The target was ribonuclease YqcG from Bacillota, possibly a single domain of it: MFKGTEGVSKPKPYSKNRPSYRKGQVDEVWENAKDTLTGKVYDPTGKEITWDKTKPRNGQWDMGHIPGEKYSEIHELYMDGTITKKEFLEWYKNSKNYRPELPSTNRGHKYE

The starting binder was a nanobody (VHH): EVQLVESGGGLVQPGGSLRLSCVGSGRSIFLLPQGWYRQAPGQEPEFLARIRFLGETSYADSVKGRFTISRDLAKSTVYLQMDYLKPEDTAVYYCNAQRGRRSEEAWGQGTQVTVSS

A model of the two together, with the target as the first chain:
Amino acid sequence: MFKGTEGVSKPKPYSKNRPSYRKGQVDEVWENAKDTLTGKVYDPTGKEITWDKTKPRNGQWDMGHIPGEKYSEIHELYMDGTITKKEFLEWYKNSKNYRPELPSTNRGHKYE
Amino acid sequence: EVQLVESGGGLVQPGGSLRLSCVGSGRSIFLLPQGWYRQAPGQEPEFLARIRFLGETSYADSVKGRFTISRDLAKSTVYLQMDYLKPEDTAVYYCNAQRGRRSEEAWGQGTQVTVSS
Repeated sequence: MFKGTEGVSKPKPYSKNRPSYRKGQVDEVWENAKDTLTGKVYDPTGKEITWDKTKPRNGQWDMGHIPGEKYSEIHELYMDGTITKKEFLEWYKNSKNYRPELPSTNRGHKYE
Repeated sequence: EVQLVESGGGLVQPGGSLRLSCVGSGRSIFLLPQGWYRQAPGQEPEFLARIRFLGETSYADSVKGRFTISRDLAKSTVYLQMDYLKPEDTAVYYCNAQRGRRSEEAWGQGTQVTVSS
């Protein structure tokens, strides 16, 4: 007897491919993070982040989520019906839920 | 672990008002639908109001127009403003946070509201 339906399911929405950011969202996150006195952006550890917009953002800085709201946790709430698809996407596309992080800061297992 | 603590109950005259507070632990608590229920002795819990992740609210018909649910994200607090109180509103009021369809719920300890002359 096959148990395929128990062990194999359709790919969950946005499990392998995250939604696209809203147009302008990345720039909003960057601008919101600028220090009002220096005009510079710092990651959560206090290190300065610089952004060369002539190159891909990937590798320069990450769209880090604010503490306690990992993508995997919020995605699980969508999958188990706690929040709706609309709520999940609005959370994902809201610039206020992010802060710039250096890739090295974002690597620790403590952030997953 | 989600922990909820209600406050603000008490004795009030008919026609009066009270505001209940529900302080939650954990920043992700606002990702969960949060609500208020009440229970009079010997009766089943009655749903009153709910606020969702993005701020959308819903109310039981019995309290619509008299009760208002709101929140203060900075204080991790959900409120129930109760106006035009009636003796029938006498009950223990509970706040709750619910996850999924599996009825995984966190409940506060309850706060007594008594509406009497």

Residues are numbered sequentially along each chain, without an antibody numbering scheme. The site on the target was largely helical, mixing acidic residues (E76, D80, E87, E90) with hydrophobic ones (I74, L77, W91) around a loop bearing T82. The binder met it with all three CDRs. Every structure and binding effect here was computed, so each is a plausible guess and none is a measurement.

Each round applied one or more swaps to the baseline, the best design up to that point.

## Round 1: L54H

The binder's L54, in CDR2, lay against the target's E87 and E90. L54H was predicted to weaken affinity greatly. No reliable pose emerged, but polar histidine may have been a poor substitute for leucine against the carbon stems of those glutamates.

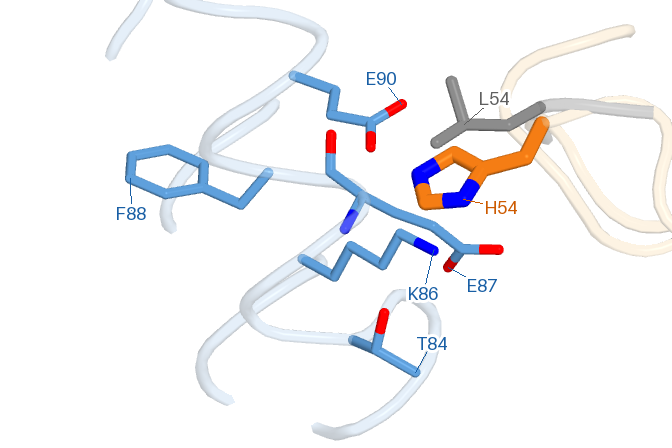
L54H, overlaid on the earlier pose near target E87 and E90, with the old side chain gray, the new one orange and target residues blue. Throughout, dashed lines are the polar contacts of just the one model drawn; the text counts only contacts that most of the models share.

## Round 2: R99N

In CDR3, the binder's R99 formed salt bridges with target E76 and D80 and rested on L77. Against the baseline, R99N was computed to be worse. Its placement was uncertain, though a short, neutral amide presumably could not replace arginine's reach and charge.

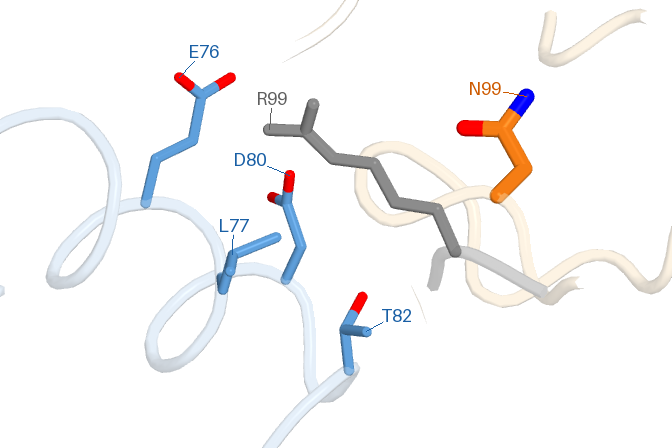
R99N beside target E76, L77 and D80.

## Round 3: R99D

The same arginine, paired with target E76 and D80, became aspartate. In the R99D variant, modelled binding was weaker than in the baseline. Again the pose was unresolved. A negative charge would probably be unwelcome at this acidic patch.

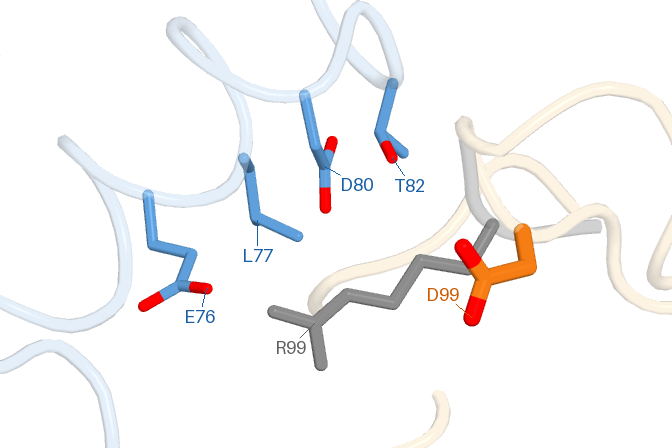
R99D with target E76, L77, D80 and T82.

## Round 4: P33R+R99Y+R102E

The binder's P33, in CDR1, touched target T82, R99 held its salt bridges, and R102 in CDR3 had no lasting partner. The combination was a large predicted regression, with no dependable pose. Losing R99 fit the previous rounds, but the blame could not be divided among the swaps.

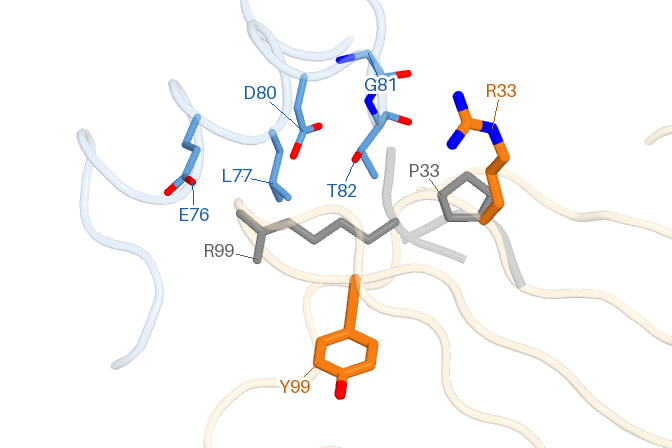
R99Y and P33R overlaid on the earlier pose near target E76, D80 and T82.

## Round 5: F30R

The binder's F30, in CDR1, made no consistent contact with the target. Judging by the prediction, F30R may well bind more tightly, and it became the baseline.

R30 only grazed target G68, but the interface shifted around it. Binder S28 and L31 reached target E73 and F53 reached I74, while R99 left E76 and L77. A positive charge plausibly suited the acidic surface, although R30's own contact explained little.

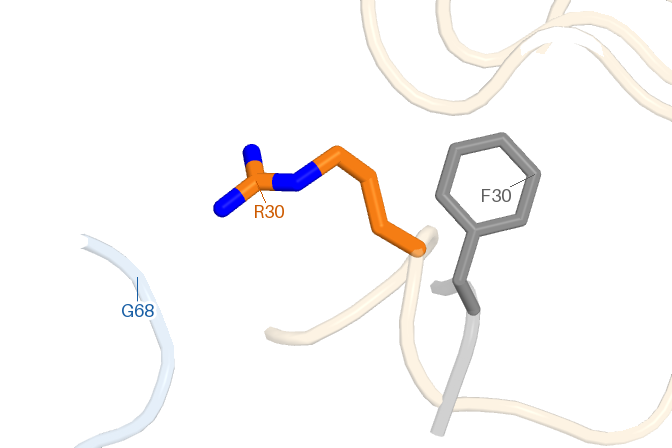
F30R near target G68, with the old binder overlaid on the new pose.

## Round 6: L31E

In CDR1, the binder's L31 nestled against target E73, I74 and L77. L31E lowered predicted affinity. E31 found no stable partner, and binder P33 and R52 lost their hold on target T82, which R99 now touched. A carboxylate was probably ill suited to a hydrophobic patch edged with acid.

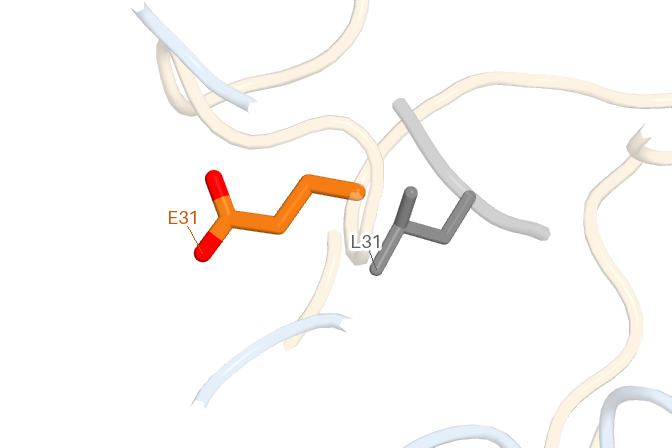
L31E, with the old binder overlaid on the new pose and no target residue close enough to draw.

## Round 7: R101Q

The binder's R101, in CDR3, made a backbone-to-backbone hydrogen bond with target D80 and lay against G81. R101Q and the baseline came out roughly equivalent in the prediction, so R101 stayed. Q101 only brushed those residues, suggesting that the original contacts contributed little.

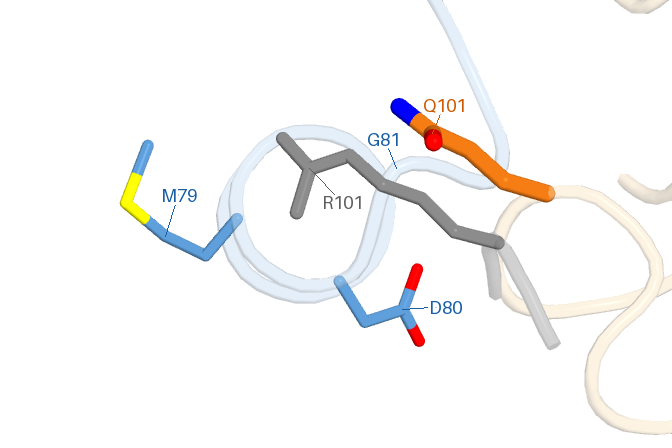
R101Q beside target M79, D80 and G81.

## Round 8: L32S+R52T+Q98N

The binder's R52, in CDR2, hydrogen-bonded to the target's T82 backbone and formed a salt bridge with E87. Binder L32 (CDR1) lightly touched L77 and T82, and Q98 (CDR3) skimmed T82. In this variant, computed binding was far weaker, and no trustworthy pose was found. R52 had the most to lose, but its swap was not isolated.

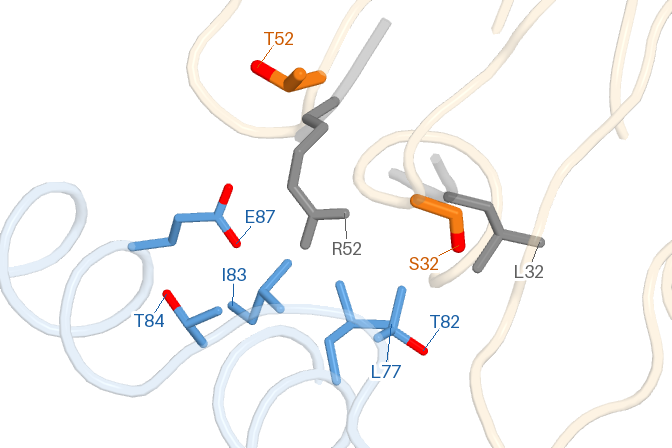
R52T and L32S near target L77, T82 and E87.

## Round 9: R99K

By now the binder's R99 paired only with target D80. R99K brought essentially no predicted change and was not kept. Lysine preserved the salt bridge. Together with the asparagine and aspartate results, this suggested that a long, positive side chain was what mattered here.

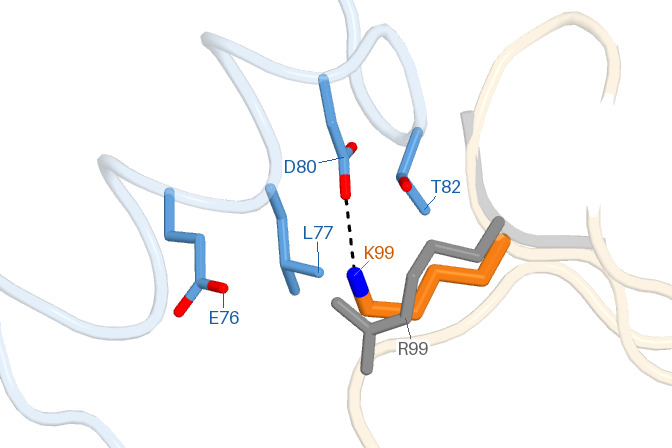
R99K with target E76, L77, D80 and T82.

## Round 10: F53Y

The binder's F53, in CDR2, sat against target I74, I83, E87 and W91. On the model's evidence, F53Y may well bind more tightly, and it was carried forward.

Y53 kept E87 and W91 and added a hydrogen bond to target N97. CDR1 also moved: S28 and L31 left target E73, S28 hydrogen-bonded to the G68 backbone, and R30 formed a salt bridge with E69. Tyrosine likely helped by retaining an aromatic ring while offering a hydroxyl to a polar neighbor.

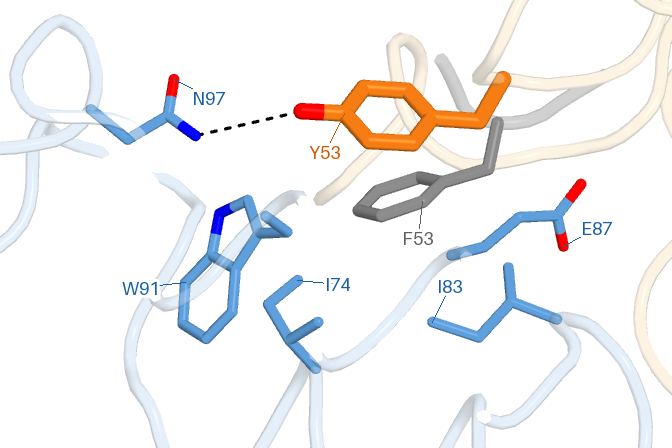
F53Y among target I74, I83, E87, W91 and N97.

## Round 11: S28L

The binder's S28, in CDR1, was hydrogen-bonded to the backbone of target G68. S28L left predicted affinity about as it was, and the baseline stood. L28 settled against target E69, I74 and L77, while binder L31 lost E69 and L32 lost L77. New packing apparently offset the lost contacts.

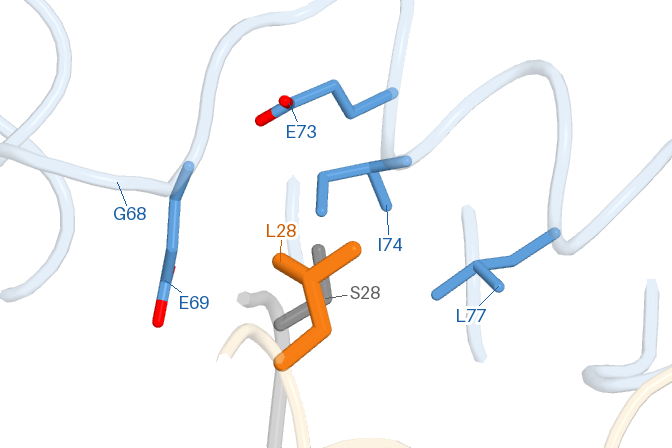
S28L near target G68, E69, I74 and L77.

## Round 12: R52I

The binder's R52 still linked the target's T82 backbone and E87. R52I was modelled as worse than the baseline. I52 scarcely reached E87, although the backbones of binder Y53 and L54 gained hydrogen bonds to it. These seemingly could not make up for arginine's charge and its bond to T82.

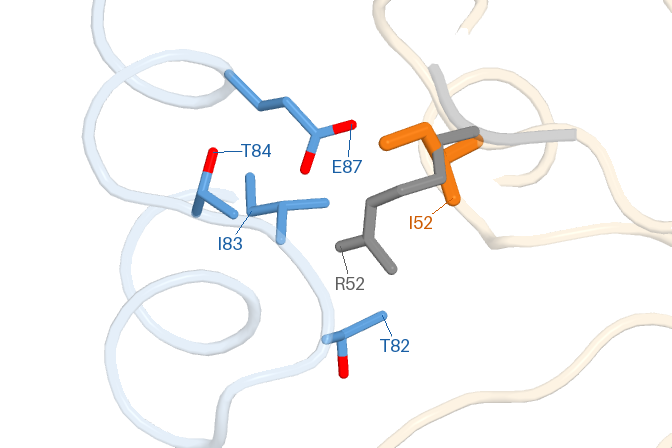
R52I beside target T82, I83, T84 and E87.

## Round 13: L31H

The binder's L31 now contacted target E69, I74, L77, I83 and W91. With L31H, the expected binding was weaker. H31 hydrogen-bonded to E69 and kept I74 and L77, but lost I83 and W91. Binder S28 traded G68 for L77, and R30 lost a hydrogen bond to target N97. As with glutamate, polarity seemed costly on this patch.

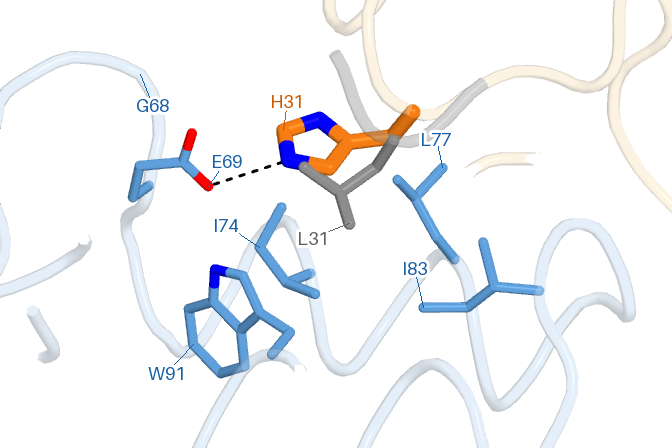
L31H among target E69, I74, L77, I83 and W91.

## Round 14: R52K+R99K+G100R

Binder R52 held target T82 and E87, R99 leaned on L77, and the backbone of G100, in CDR3, hydrogen-bonded to T82. The combination gave no clear predicted change and was set aside.

Both lysines made only glancing contacts, and binder S28 lost a hydrogen bond to target G68. R100 kept the T82 bond, packed against target D80 and hydrogen-bonded to its backbone. Gains and losses may have cancelled.

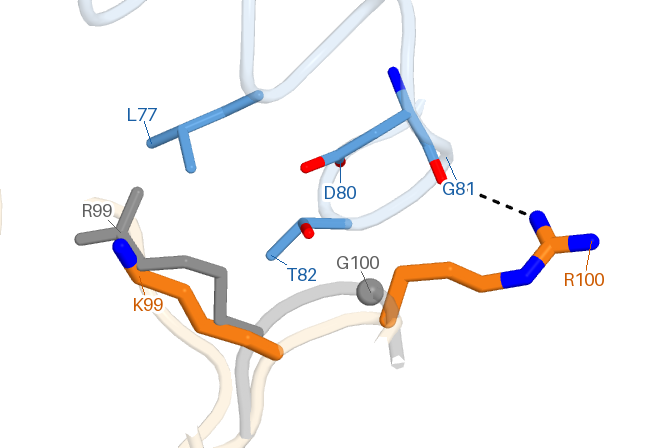
G100R and R99K near target L77, D80, G81 and T82.

## Round 15: L31T+R52L+Y53A

Binder L31 covered the target's hydrophobic patch, R52 bridged T82 and E87, and Y53 contacted E87, W91 and N97. By the prediction, this variant may well bind far less tightly. It could not be placed with confidence. Stripping hydrophobic bulk, a charge and a ring together probably removed too much of the interface.

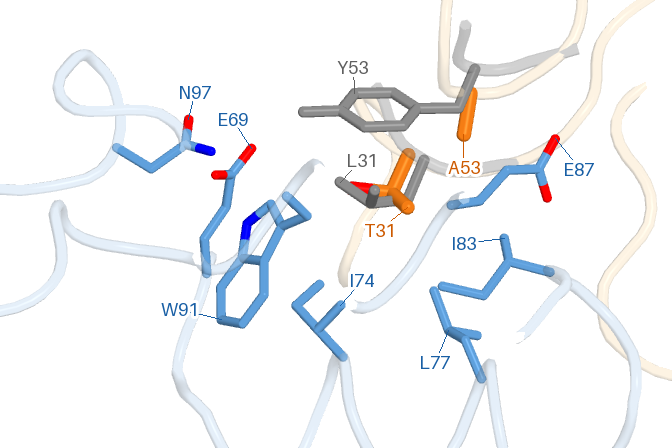
L31T and Y53A near target I74, L77, E87 and W91.

## Round 16: Q98R

The binder's Q98 only skimmed target T82. Q98R left computed affinity largely unchanged and was not adopted. R98 was just as peripheral, suggesting that extra positive charge did little without an acidic partner in reach.

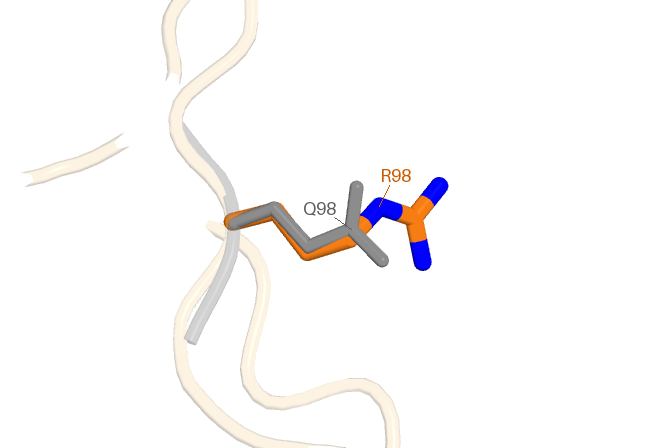
Q98R, with no target residue close enough to draw.

## Round 17: S28N

The binder's S28, hydrogen-bonded to target G68, became asparagine. The prediction rated S28N about equal to the baseline, so serine remained. N28 kept a bond to the G68 backbone and touched L77, while binder L31 lost target E69. Position 28 appeared to tolerate quite different side chains.

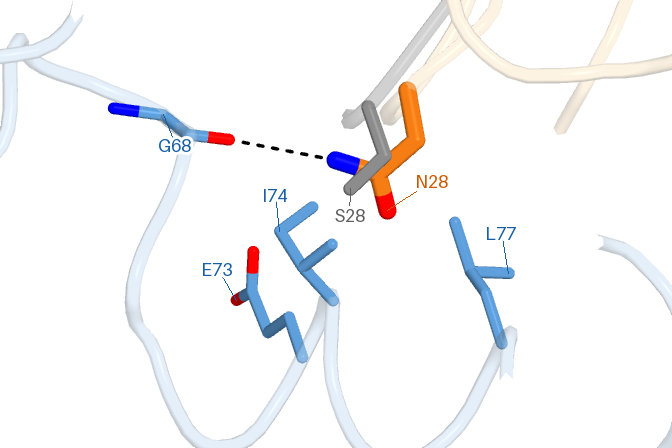
S28N beside target G68, E73, I74 and L77.

## Round 18: R30E+Y53F+L54R

Binder R30 engaged target E69 and N97, Y53 contacted E87, W91 and N97, and L54 lay along K86, E87 and E90. In this variant, predicted binding was much weaker, with no settled pose. Reversing the charge facing E69 was a plausible cause, but the lost hydroxyl and leucine could also have contributed.

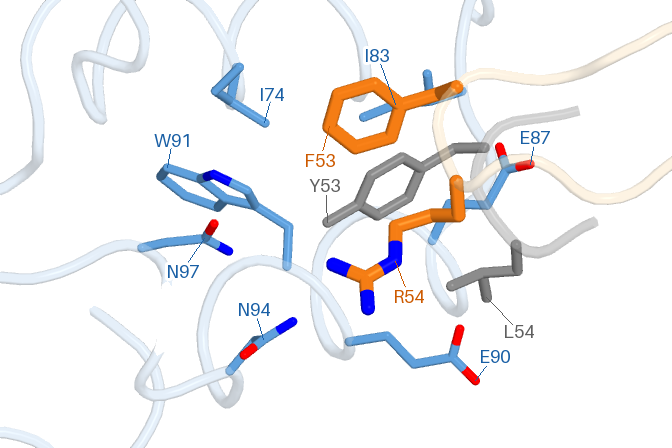
Y53F and L54R near target E87, E90, W91 and N97.

## Round 19: S28L+I29L+L31F

All three swaps lay in CDR1, where S28 bonded to target G68, I29 had no regular contact, and L31 covered the hydrophobic patch. Together they were a predicted improvement and became the baseline.

F31 packed against target E69, I74, L77 and W91, L28 touched L77, and L29 stayed unengaged. Binder L32 moved from target L77 to T82, and L54 left K86. The larger ring may have filled the patch better. S28L alone had been neutral, but neither other swap was tested separately, so the credit belonged to the set.

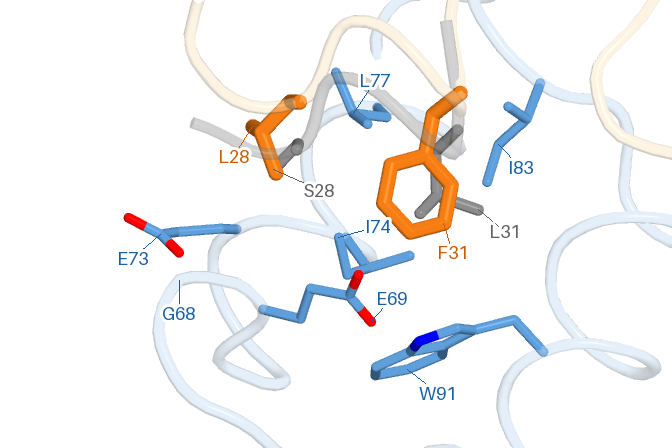
L31F and S28L among target E69, I74, L77 and W91.

## What the target wants

The best design carried S28L+I29L+F30R+L31F+F53Y, with a confidently modelled interface and predicted binding far better than at the start: EVQLVESGGGLVQPGGSLRLSCVGSGRLLRFLPQGWYRQAPGQEPEFLARIRYLGETSYADSVKGRFTISRDLAKSTVYLQMDYLKPEDTAVYYCNAQRGRRSEEAWGQGTQVTVSS

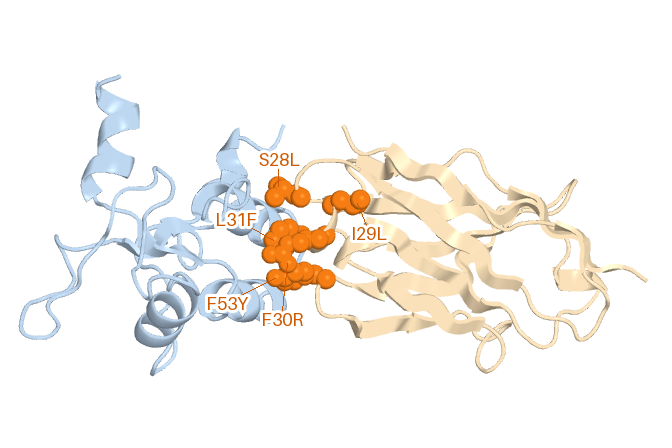
The final complex, with the target pale blue, the binder pale orange and side chains that differ from the start as orange spheres.

The predictions favored a hydrophobic center surrounded by well-placed positive charges. At the center, binder position 31 suited leucine or phenylalanine against target I74, L77 and W91. Position 53 did best with tyrosine against E87 and W91, and position 54 did better with leucine than histidine along E87 and E90.

Around these, the models favored arginine at binder position 30, facing target E69 and N97, and at 52, joining E87 to the T82 backbone. Position 99 accepted arginine or lysine near D80. In the final model, binder R27 also paired with target E73, and the backbones of G100 and R101 bonded to T82 and D80. Positions 28, 98 and 101 tolerated the swaps tried.

The predictions argued against polar or charged residues at 31, short neutral or acidic ones at 99, and a hydrophobic replacement for R52. Every variant that added an acid to the binder was predicted to fare worse, as might be expected against so acidic a site.